# A helical minibinder against ATP synthase subunit delta

The target was the delta subunit of ATP synthase from *Helicobacter hepaticus*. Its site was a largely hydrophobic surface of helices, strands and loops, bordered by several lysines.

Target sequence: MFNIISKKYTQALVDSGSNLDETLSILKGLSLALKDKRNADIIASPFLSKTQKEQFLLESVGKVDMKLQNFFRLLAQSDRILLIPYISDELERRLLARKKEYAATLTAKESLDTKTLEKIQDSLAKKLGVKLSIKQRLSEVDGIKLSVEDLGIEVSFSKERFSNDLKHHILKAL

Starting binder: SSESEVLDEFEDLLEELKEAKENGESEEAVAAIYEKIEEFAEENSEKDPIAFEIFGLLFIIEFLLD

The two are predicted to dock like this:
């Protein structure tokens, strides 16, 4: 599971004493750049050495502090530059947790407007007593799901489940 | 909202239920609101499935999640 490896690299960044907010900004930029097939192909190429990939990476980020340069060298020499998106996501989750702010993922078949997302976010945040940062993910499967991975929370809904639950509450009140 | 009057009505019913519970209204009054919700859902869940799903999620968060 690449999740374990990405967590180890993220812990090394946290332990390094680098400016983590600035580091996250740089990692997010690199993550976006790696979505470009041209850049991904360069990094995956068997015709480039690890040192050449390292140089490409360091040139792409420009001037950064020595600790962060050494981190990128470590990734390149381990052939793990493509883990940067996963490291970025893990670092973001850790920084949010320091602020008692957690990432929430809403999964639905269609995109919801911002006002609706804020209602859902605020309802769950109030119930849990934390700050939430909600993001959408589209799914081909029917239904709606809201999860907060770092708190171990998942809320899902189906029409059949709701009808059964509602009947139960009516009978209980009688 | 502008996309769904169904969602707006569901949200109004949720607020009615919330207020009834907060005010300590009778079990009969609360049950009557649940019946309104069930009737509205039966009439409208097929008309706007995403609005019904949003309502269902909000209902679970507000009343079923401990």
């Amino acid at each position: 599971m690449f999740n374990i490896i990405s967590k180890k690299y993220t812990q090394a960044l946290v332990d390094s004493g680098s400016n983590l907010d600035e580091t996250l900004s740089i990692l997010k930029g690199l993550s976006l750049a790696l979505k470009d097939k041209r850049n991904a192909d360069i990094i995956a190429s068997p015709f480039l050495s690890k040192t050449q990939k390292e140089q490409f990476l360091l040139e792409s980020v420009g001037k950064v502090d020595m600790k962060l340069q050494n981190f990128f060298r470590l990734l390149a020499q381990s052939d793990r530059i493509l883990l940067i998106p996963y490291i970025s996501d893990e670092l973001e989750r850790r920084l949010l947790a320091r602020k008692k702010e957690y990432a929430a993922t809403l999964t639905a078949k269609e995109s919801l407007d911002t006002k609706t997302l804020e209602k859902i976010q605020d309802s769950l945040a109030k119930k849990l007593g934390v700050k939430l940062s909600i993001k959408q993910r589209l799914s081909e499967v029917d239904g709606i799901k809201l999860s907060v991975e770092d708190l171990g929370i998942e809320v899902s809904f189906s029409k059949e489940r709701f009808s059964n639950d509602l009947k139960h509450h009516i009978l209980k009140a009688l | 909202s502008s996309e769904s009057e169904v969602l707006d009505e569901f949200e109004d019913l949720l607020e009615e239920l919330k207020e009834a519970k907060e005010n300590g209204e009778s079990e009969e009054a609360v049950a009557a609101i649940y019946e309104k919700i069930e009737e509205f859902a039966e009439e409208n869940s097929e008309k706007d499935p995403i609005a019904f799903e949003i309502f269902g999620l909000l209902f679970i968060i507000e009343f079923l999640l401990d």

The binder had 66 residues in three helices, so every residue numbered above 100 here is the target's. Helix 3 lay across the site, helix 2 met Leu166, His169 and Ile170, and helix 1 made a salt bridge to Lys119. All structures and binding changes described are computational predictions, not observations. Each mutant was built on the best design so far and compared with it.

## Helix 3 and its surroundings

E53R with L58F was predicted to reduce affinity. Arg53 reached Phe157 but lacked the glutamate's hydrogen bond to the Gly143 backbone, while Phe58 spread from Ile120 onto Lys119 and Ser123. The larger side chains touched more of the target to no net benefit.

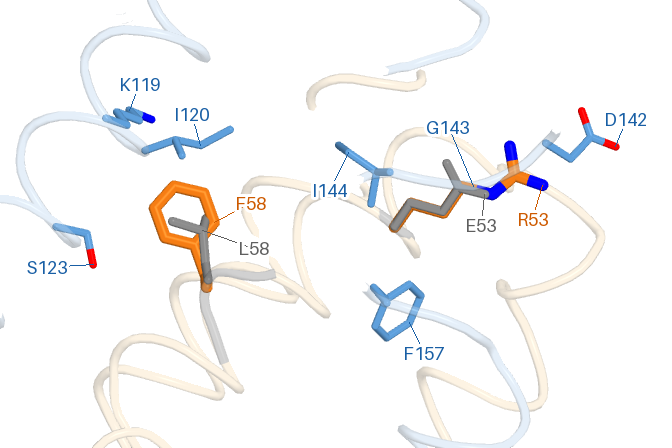
E53R and L58F near Ile120, Gly143 and Phe157, with old side chains gray, new ones orange and target residues blue. The close-ups each come from a single predicted structure, whose polar contacts are dashed; some don't hold up in repeat predictions, and the text doesn't count them.

The I50T, L58P mutant bound far worse in the model. Ile50 had rested against Glu110 and Leu112, and Leu58 against Ile120, but the mutant could not be placed reliably. Proline lacks the amide hydrogen that a helix needs, so it may have distorted helix 3.

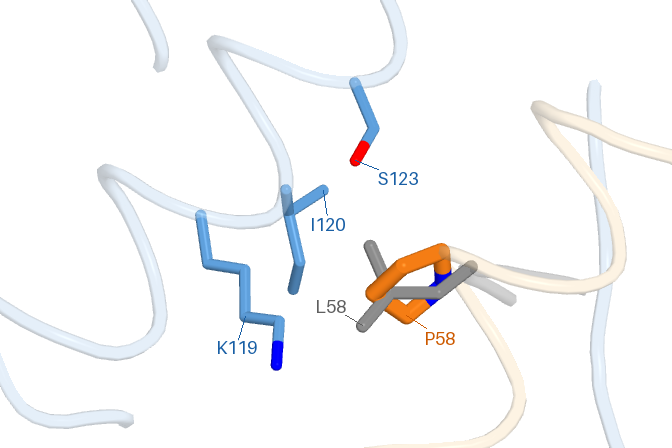
L58P with the target's Lys119, Ile120 and Ser123.

Predicted binding of the F55L, F59G mutant was judged worse. Both phenylalanines had lain against Phe162. Leu55 found no lasting partner, Gly59 only grazed Ile170, and the binder shifted, suggesting that the rings had helped to seat it.

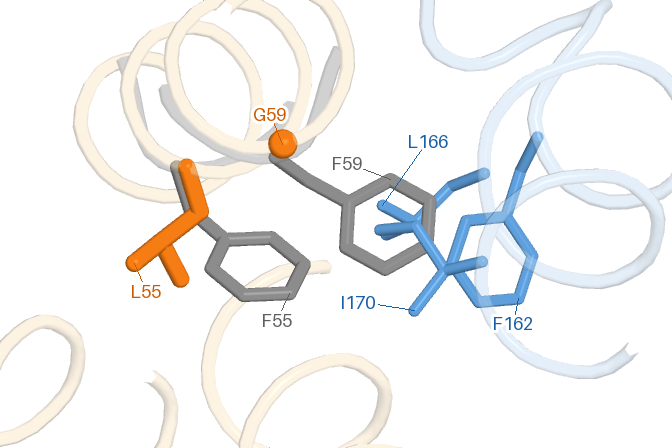
F55L and F59G with the target's Phe162, Leu166 and Ile170.

As far as computed binding went, E53N with L65Q was neutral, and the starting design stayed. Asn53 remained against Gly143 and Ile144 without the backbone hydrogen bond, and Gln65 only brushed Val155, where leucine had packed. Neither original interaction seemed essential.

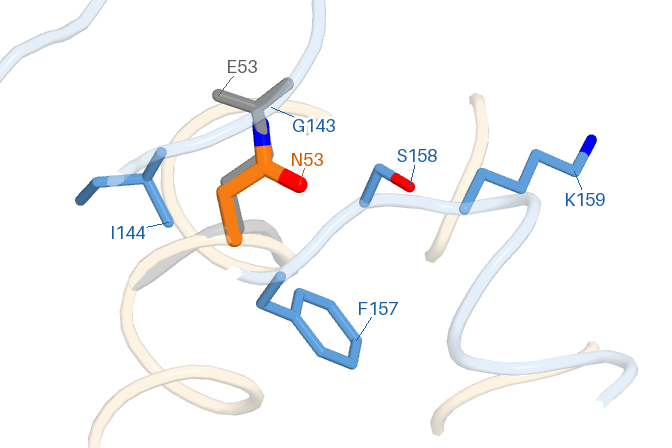
E53N with the target's Gly143, Ile144 and Phe157.

Y34W, E38A and E62D together were predicted to lower affinity. Trp34 kept Leu166 and Ile170 but lost His169, Ala38 still met Leu166, and Asp62 added a hydrogen bond to Ser123. The His169 contact may have mattered, but the three effects could not be separated.

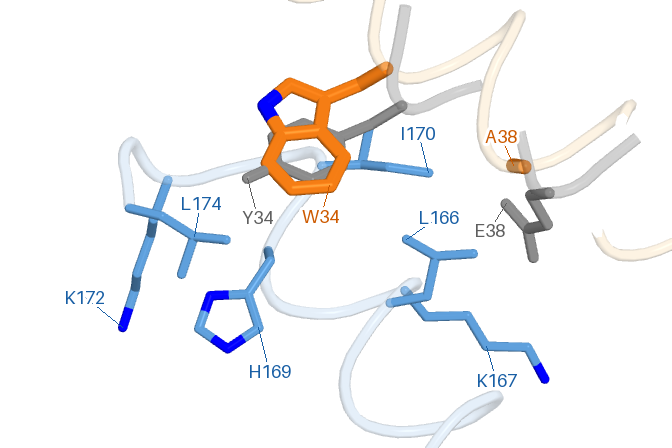
Y34W and E38A with the target's Leu166, His169 and Ile170.

With I50Q and I54V, modelled binding improved, and both were carried forward. Gln50 stayed against Leu112 and hydrogen-bonded to the backbone of Glu110 and Ser111, which an isoleucine side chain cannot do. Val54 retained Leu112 and Thr116 and added Ile120. An amide plausibly suited the exposed loop, and a compact hydrophobe the patch beside it.

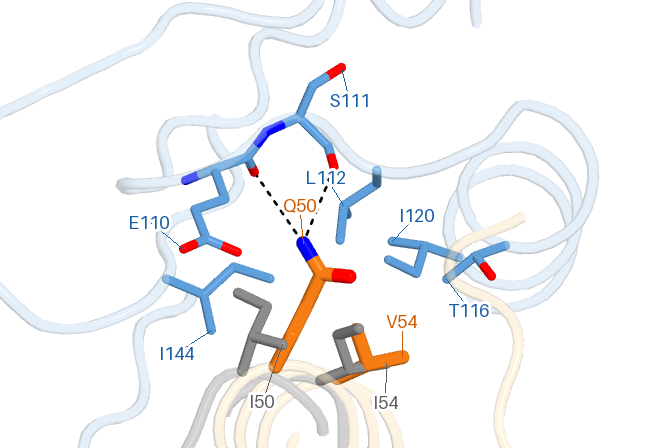
I50Q and I54V with the target's Glu110, Ser111, Leu112 and Ile120.

## The strands and the Phe162 patch

The I37V, L57M mutant was judged worse in predicted binding. Position 37 made only glancing contact either way. Met57 kept Ile144, Leu146 and Val155 but exchanged Ile120 for Lys145, and Val54 also lost Ile120. Branched leucine may have filled this hollow better than flexible methionine.

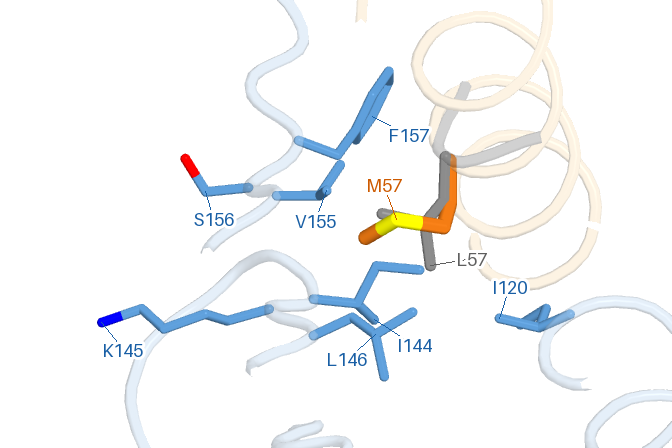
L57M with the target's Ile120, Ile144, Leu146 and Val155.

For computed binding, E35R with F52Y was beneficial, and this became the best design so far. Glu35 had lacked a regular partner, whereas Arg35 lay against Ile170, perhaps through its long aliphatic stem. Tyr52 kept a ring against Phe157 and Phe162, though not Lys159 in this model. On helix 1, Leu7 gained packing and Asp8 a salt bridge to Lys119, so the benefit may have been distributed.

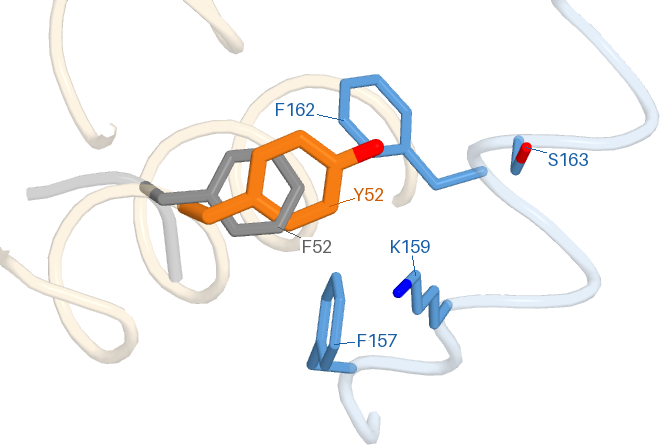
F52Y with the target's Phe157, Lys159 and Phe162.

E53Q with F59Y was predicted to enhance affinity, and both were kept. Glu53 had by then lost its backbone hydrogen bond; Gln53 made one to Ile144 and regained contact with Gly143. Tyr59 preserved the ring's packing against Phe162, Asp165 and Leu166 while hydrogen-bonding to Asp165. Each added a polar interaction without sacrificing packing, a likely reason for the pair's gain.

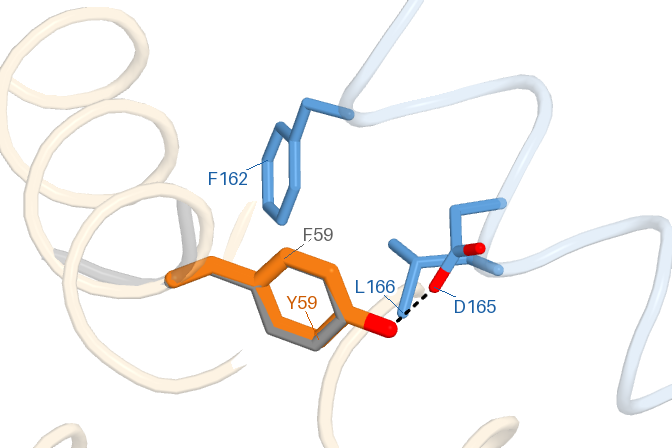
F59Y with the target's Phe162, Asp165 and Leu166.

The Y34H, L57I, I61Q mutant bound far worse in the model. His34 lost Leu166, and Ile57 moved from Ile120, Val155 and Ser156 to Ile144 and Phe157. Gln61 hydrogen-bonded to Ser123 but brought a polar group beside Leu124. Poorer hydrophobic fit at several points was the probable cost.

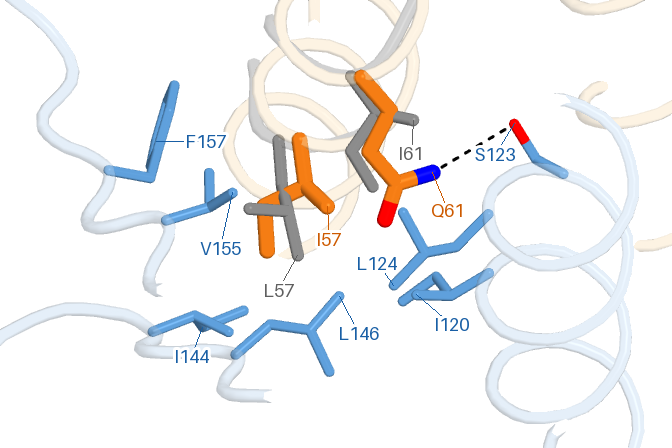
L57I and I61Q with the target's Ile120, Ser123, Leu124 and Val155.

## The rim and the core it encloses

Predicted binding of the S4D, Q50N, I60V mutant was judged far worse, despite a new salt bridge from Asp4 to Lys115. Asn50 hydrogen-bonded to Glu110 but lost the glutamine's packing, and Val60 left Phe157 and Arg161 for Val155. Both were one carbon shorter, and may have lacked the necessary reach.

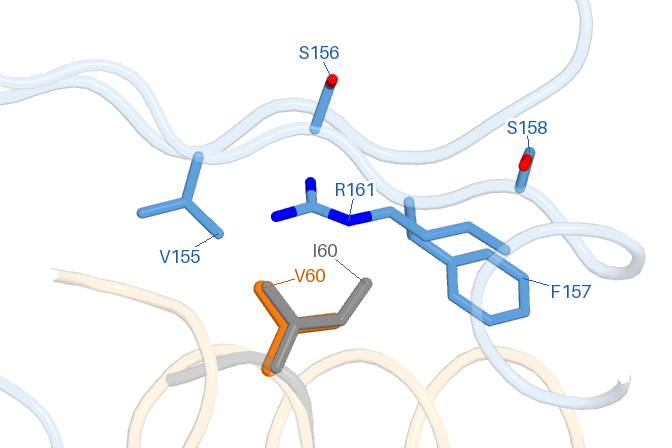
I60V with the target's Val155, Phe157 and Arg161.

In terms of modelled binding, E3H with Q50L was neutral and was not kept. His3 removed a negative charge near Asp113, while Leu50 held Leu112 but gave up the hydrogen bond to the Glu110 backbone. A gain and a loss may have cancelled, or both may have been small.

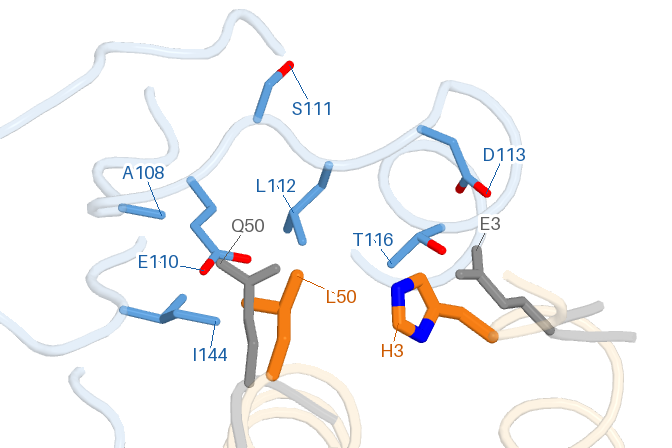
E3H and Q50L with the target's Glu110, Leu112 and Asp113.

A31L, Y52R and V54A together were predicted to weaken affinity. Leu31 made firmer contact with Ile170 and Ala173, but Arg52 abandoned the tyrosine's place against Phe157, Lys159 and Phe162. Ala54 lost Leu112 and scarcely reached Thr116. Extra packing at the edge apparently could not repay these central losses.

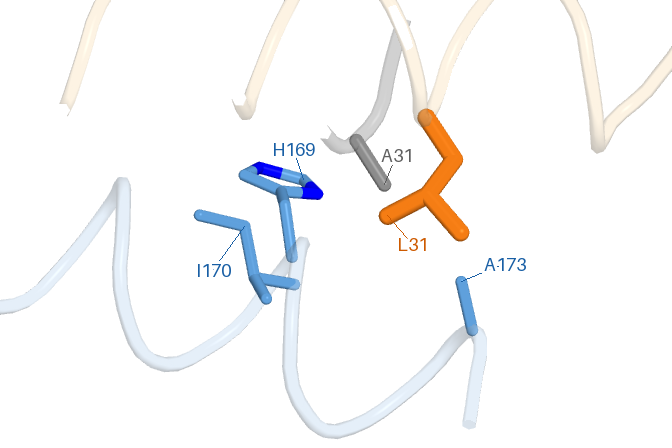
A31L with the target's His169, Ile170 and Ala173.

With E27W and A41M, modelled binding was far worse. Trp27 settled against Lys172, and Met41 met Phe162 as alanine had. However, Ile37 lost Leu166, Glu38 lost Ile170 and Ile60 lost Arg161, hinting that added bulk propped helix 2 away from the target.

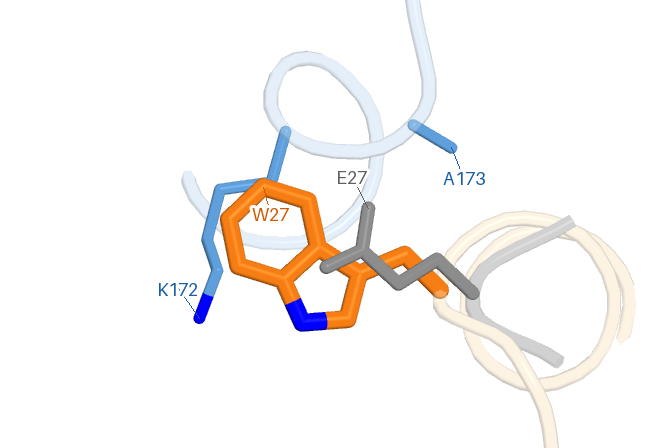
E27W with the target's Lys172 and Ala173.

The Y52L, I61V mutant was judged far worse in computed binding. Leu52 kept the tyrosine's partners and Val61 still met Ser123 and Leu124, so their contacts did not explain the drop. Nearby, Gln53 lost its backbone hydrogen bond and Ile60 left Phe157, possibly reflecting a looser fit.

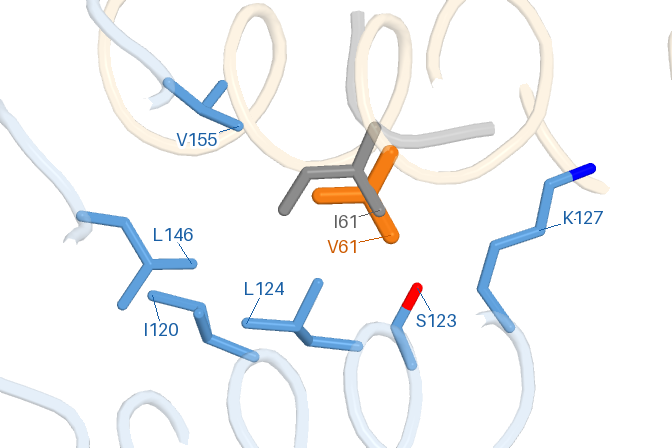
I61V with the target's Ser123, Leu124 and Val155.

For predicted binding, F55D with L65F was severely detrimental, and no dependable bound arrangement emerged. Phe55 had only skimmed Phe162, and Leu65 had touched Lys127. A carboxylate beside the aromatic patch could have been costly, though the bulkier residue at 65 could not be excluded.

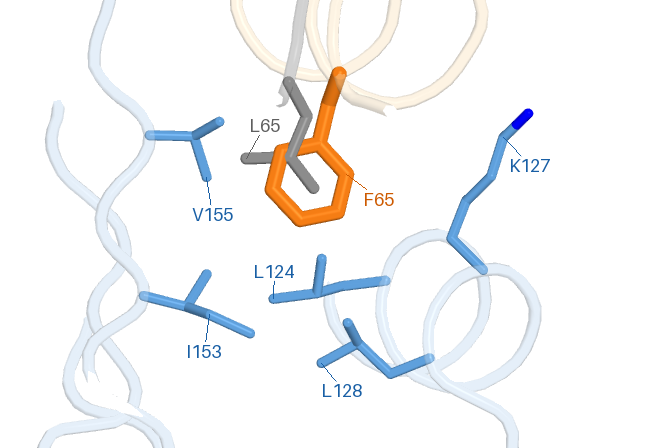
L65F with the target's Leu124, Lys127 and Val155.

Q50L with Y59R was predicted to reduce affinity sharply, and the binder's placement was again uncertain. Q50L had been tolerated alongside E3H, so suspicion fell on Y59R. It removed the ring that had covered Phe162 and Leu166, along with the hydroxyl available to Asp165.

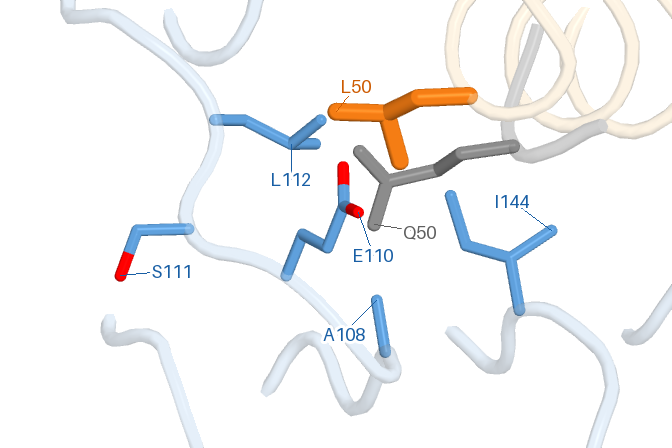
Q50L with the target's Glu110, Ser111 and Leu112.

## The helical flanks

The E11D, I61A mutant bound worse in the model. Asp11 traded the Lys119 salt bridge for a hydrogen bond to Ser123, and Ala61 touched Val155 instead of Ser123 and Leu124. Shortening both side chains probably loosened the hold on that target helix.

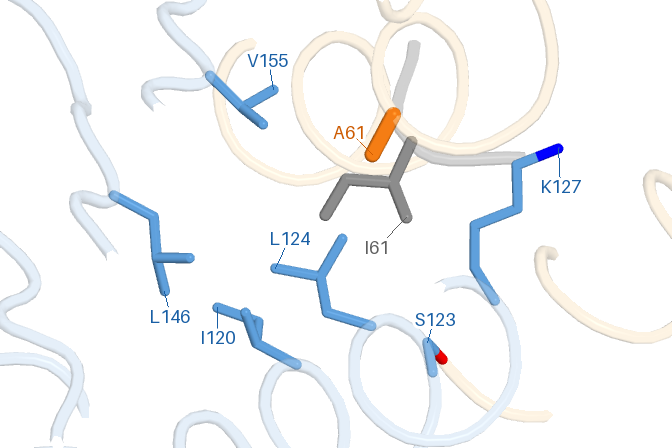
I61A with the target's Ser123, Leu124 and Val155.

Predicted binding of the L7I, E38F, S45E mutant was judged better, and all three were kept. Ile7 retained Lys119 but lost Thr116. Phe38 put a ring against Leu166 and Ile170, where glutamate had been, and added Lys167. Glu45 formed a salt bridge to Lys159 from a previously unengaged position. Both helix 2 changes seemed well matched to their surroundings, though neither was tested alone.

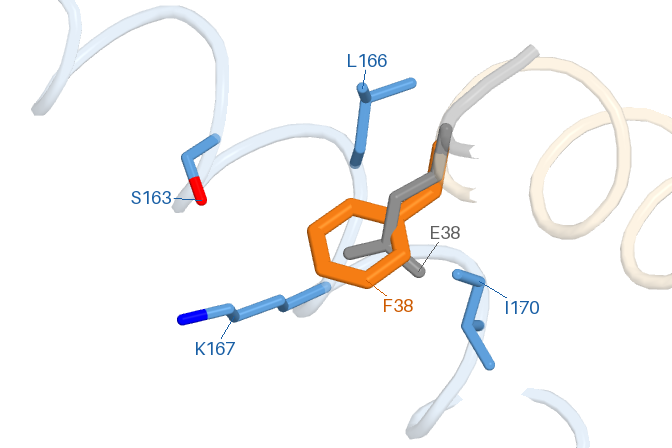
E38F with the target's Leu166, Lys167 and Ile170.

## The whole interface

That mutant was the best overall, with predicted binding far better than the starting design's and a confidently modelled interface. It carried L7I, E35R, E38F, S45E, I50Q, F52Y, E53Q, I54V and F59Y.

Final binder: SSESEVIDEFEDLLEELKEAKENGESEEAVAAIYRKIFEFAEENEEKDPQAYQVFGLLYIIEFLLD

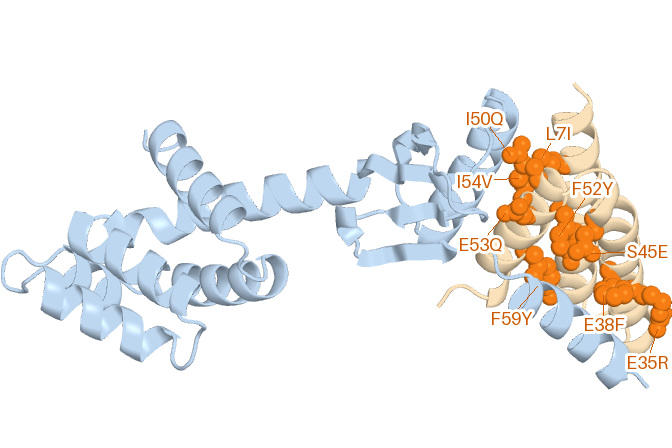
The final complex, with the target pale blue, the binder pale orange and side chains that differ from the start as orange spheres.

Because mutations always came in groups, the preferences at single positions remain inferences. The predictions favored a hydrophobic face on helix 3: Val54 against Leu112, Leu57 and Leu58 against Ile120, Ile60 against Phe157, and Ile61 against Leu124. Around Phe162 they favored aromatic rings at binder positions 52, 55 and 59, and along Leu166, Tyr34 and Phe38, with Arg35 on Ile170 and a small residue at 41.

At the borders, they favored glutamines at 50 and 53 beside accessible target backbone, a tyrosine at 59 that could bond to Asp165, and acids at 8, 11 and 45 facing Lys119 and Lys159. They disfavored designs with proline in helix 3, charges in place of its aromatic rings, shorter or polar side chains at 60 and 61, or added bulk at 27 and 41 together. New hydrogen bonds and salt bridges accompanied better predicted binding only where the hydrophobic core stayed largely intact.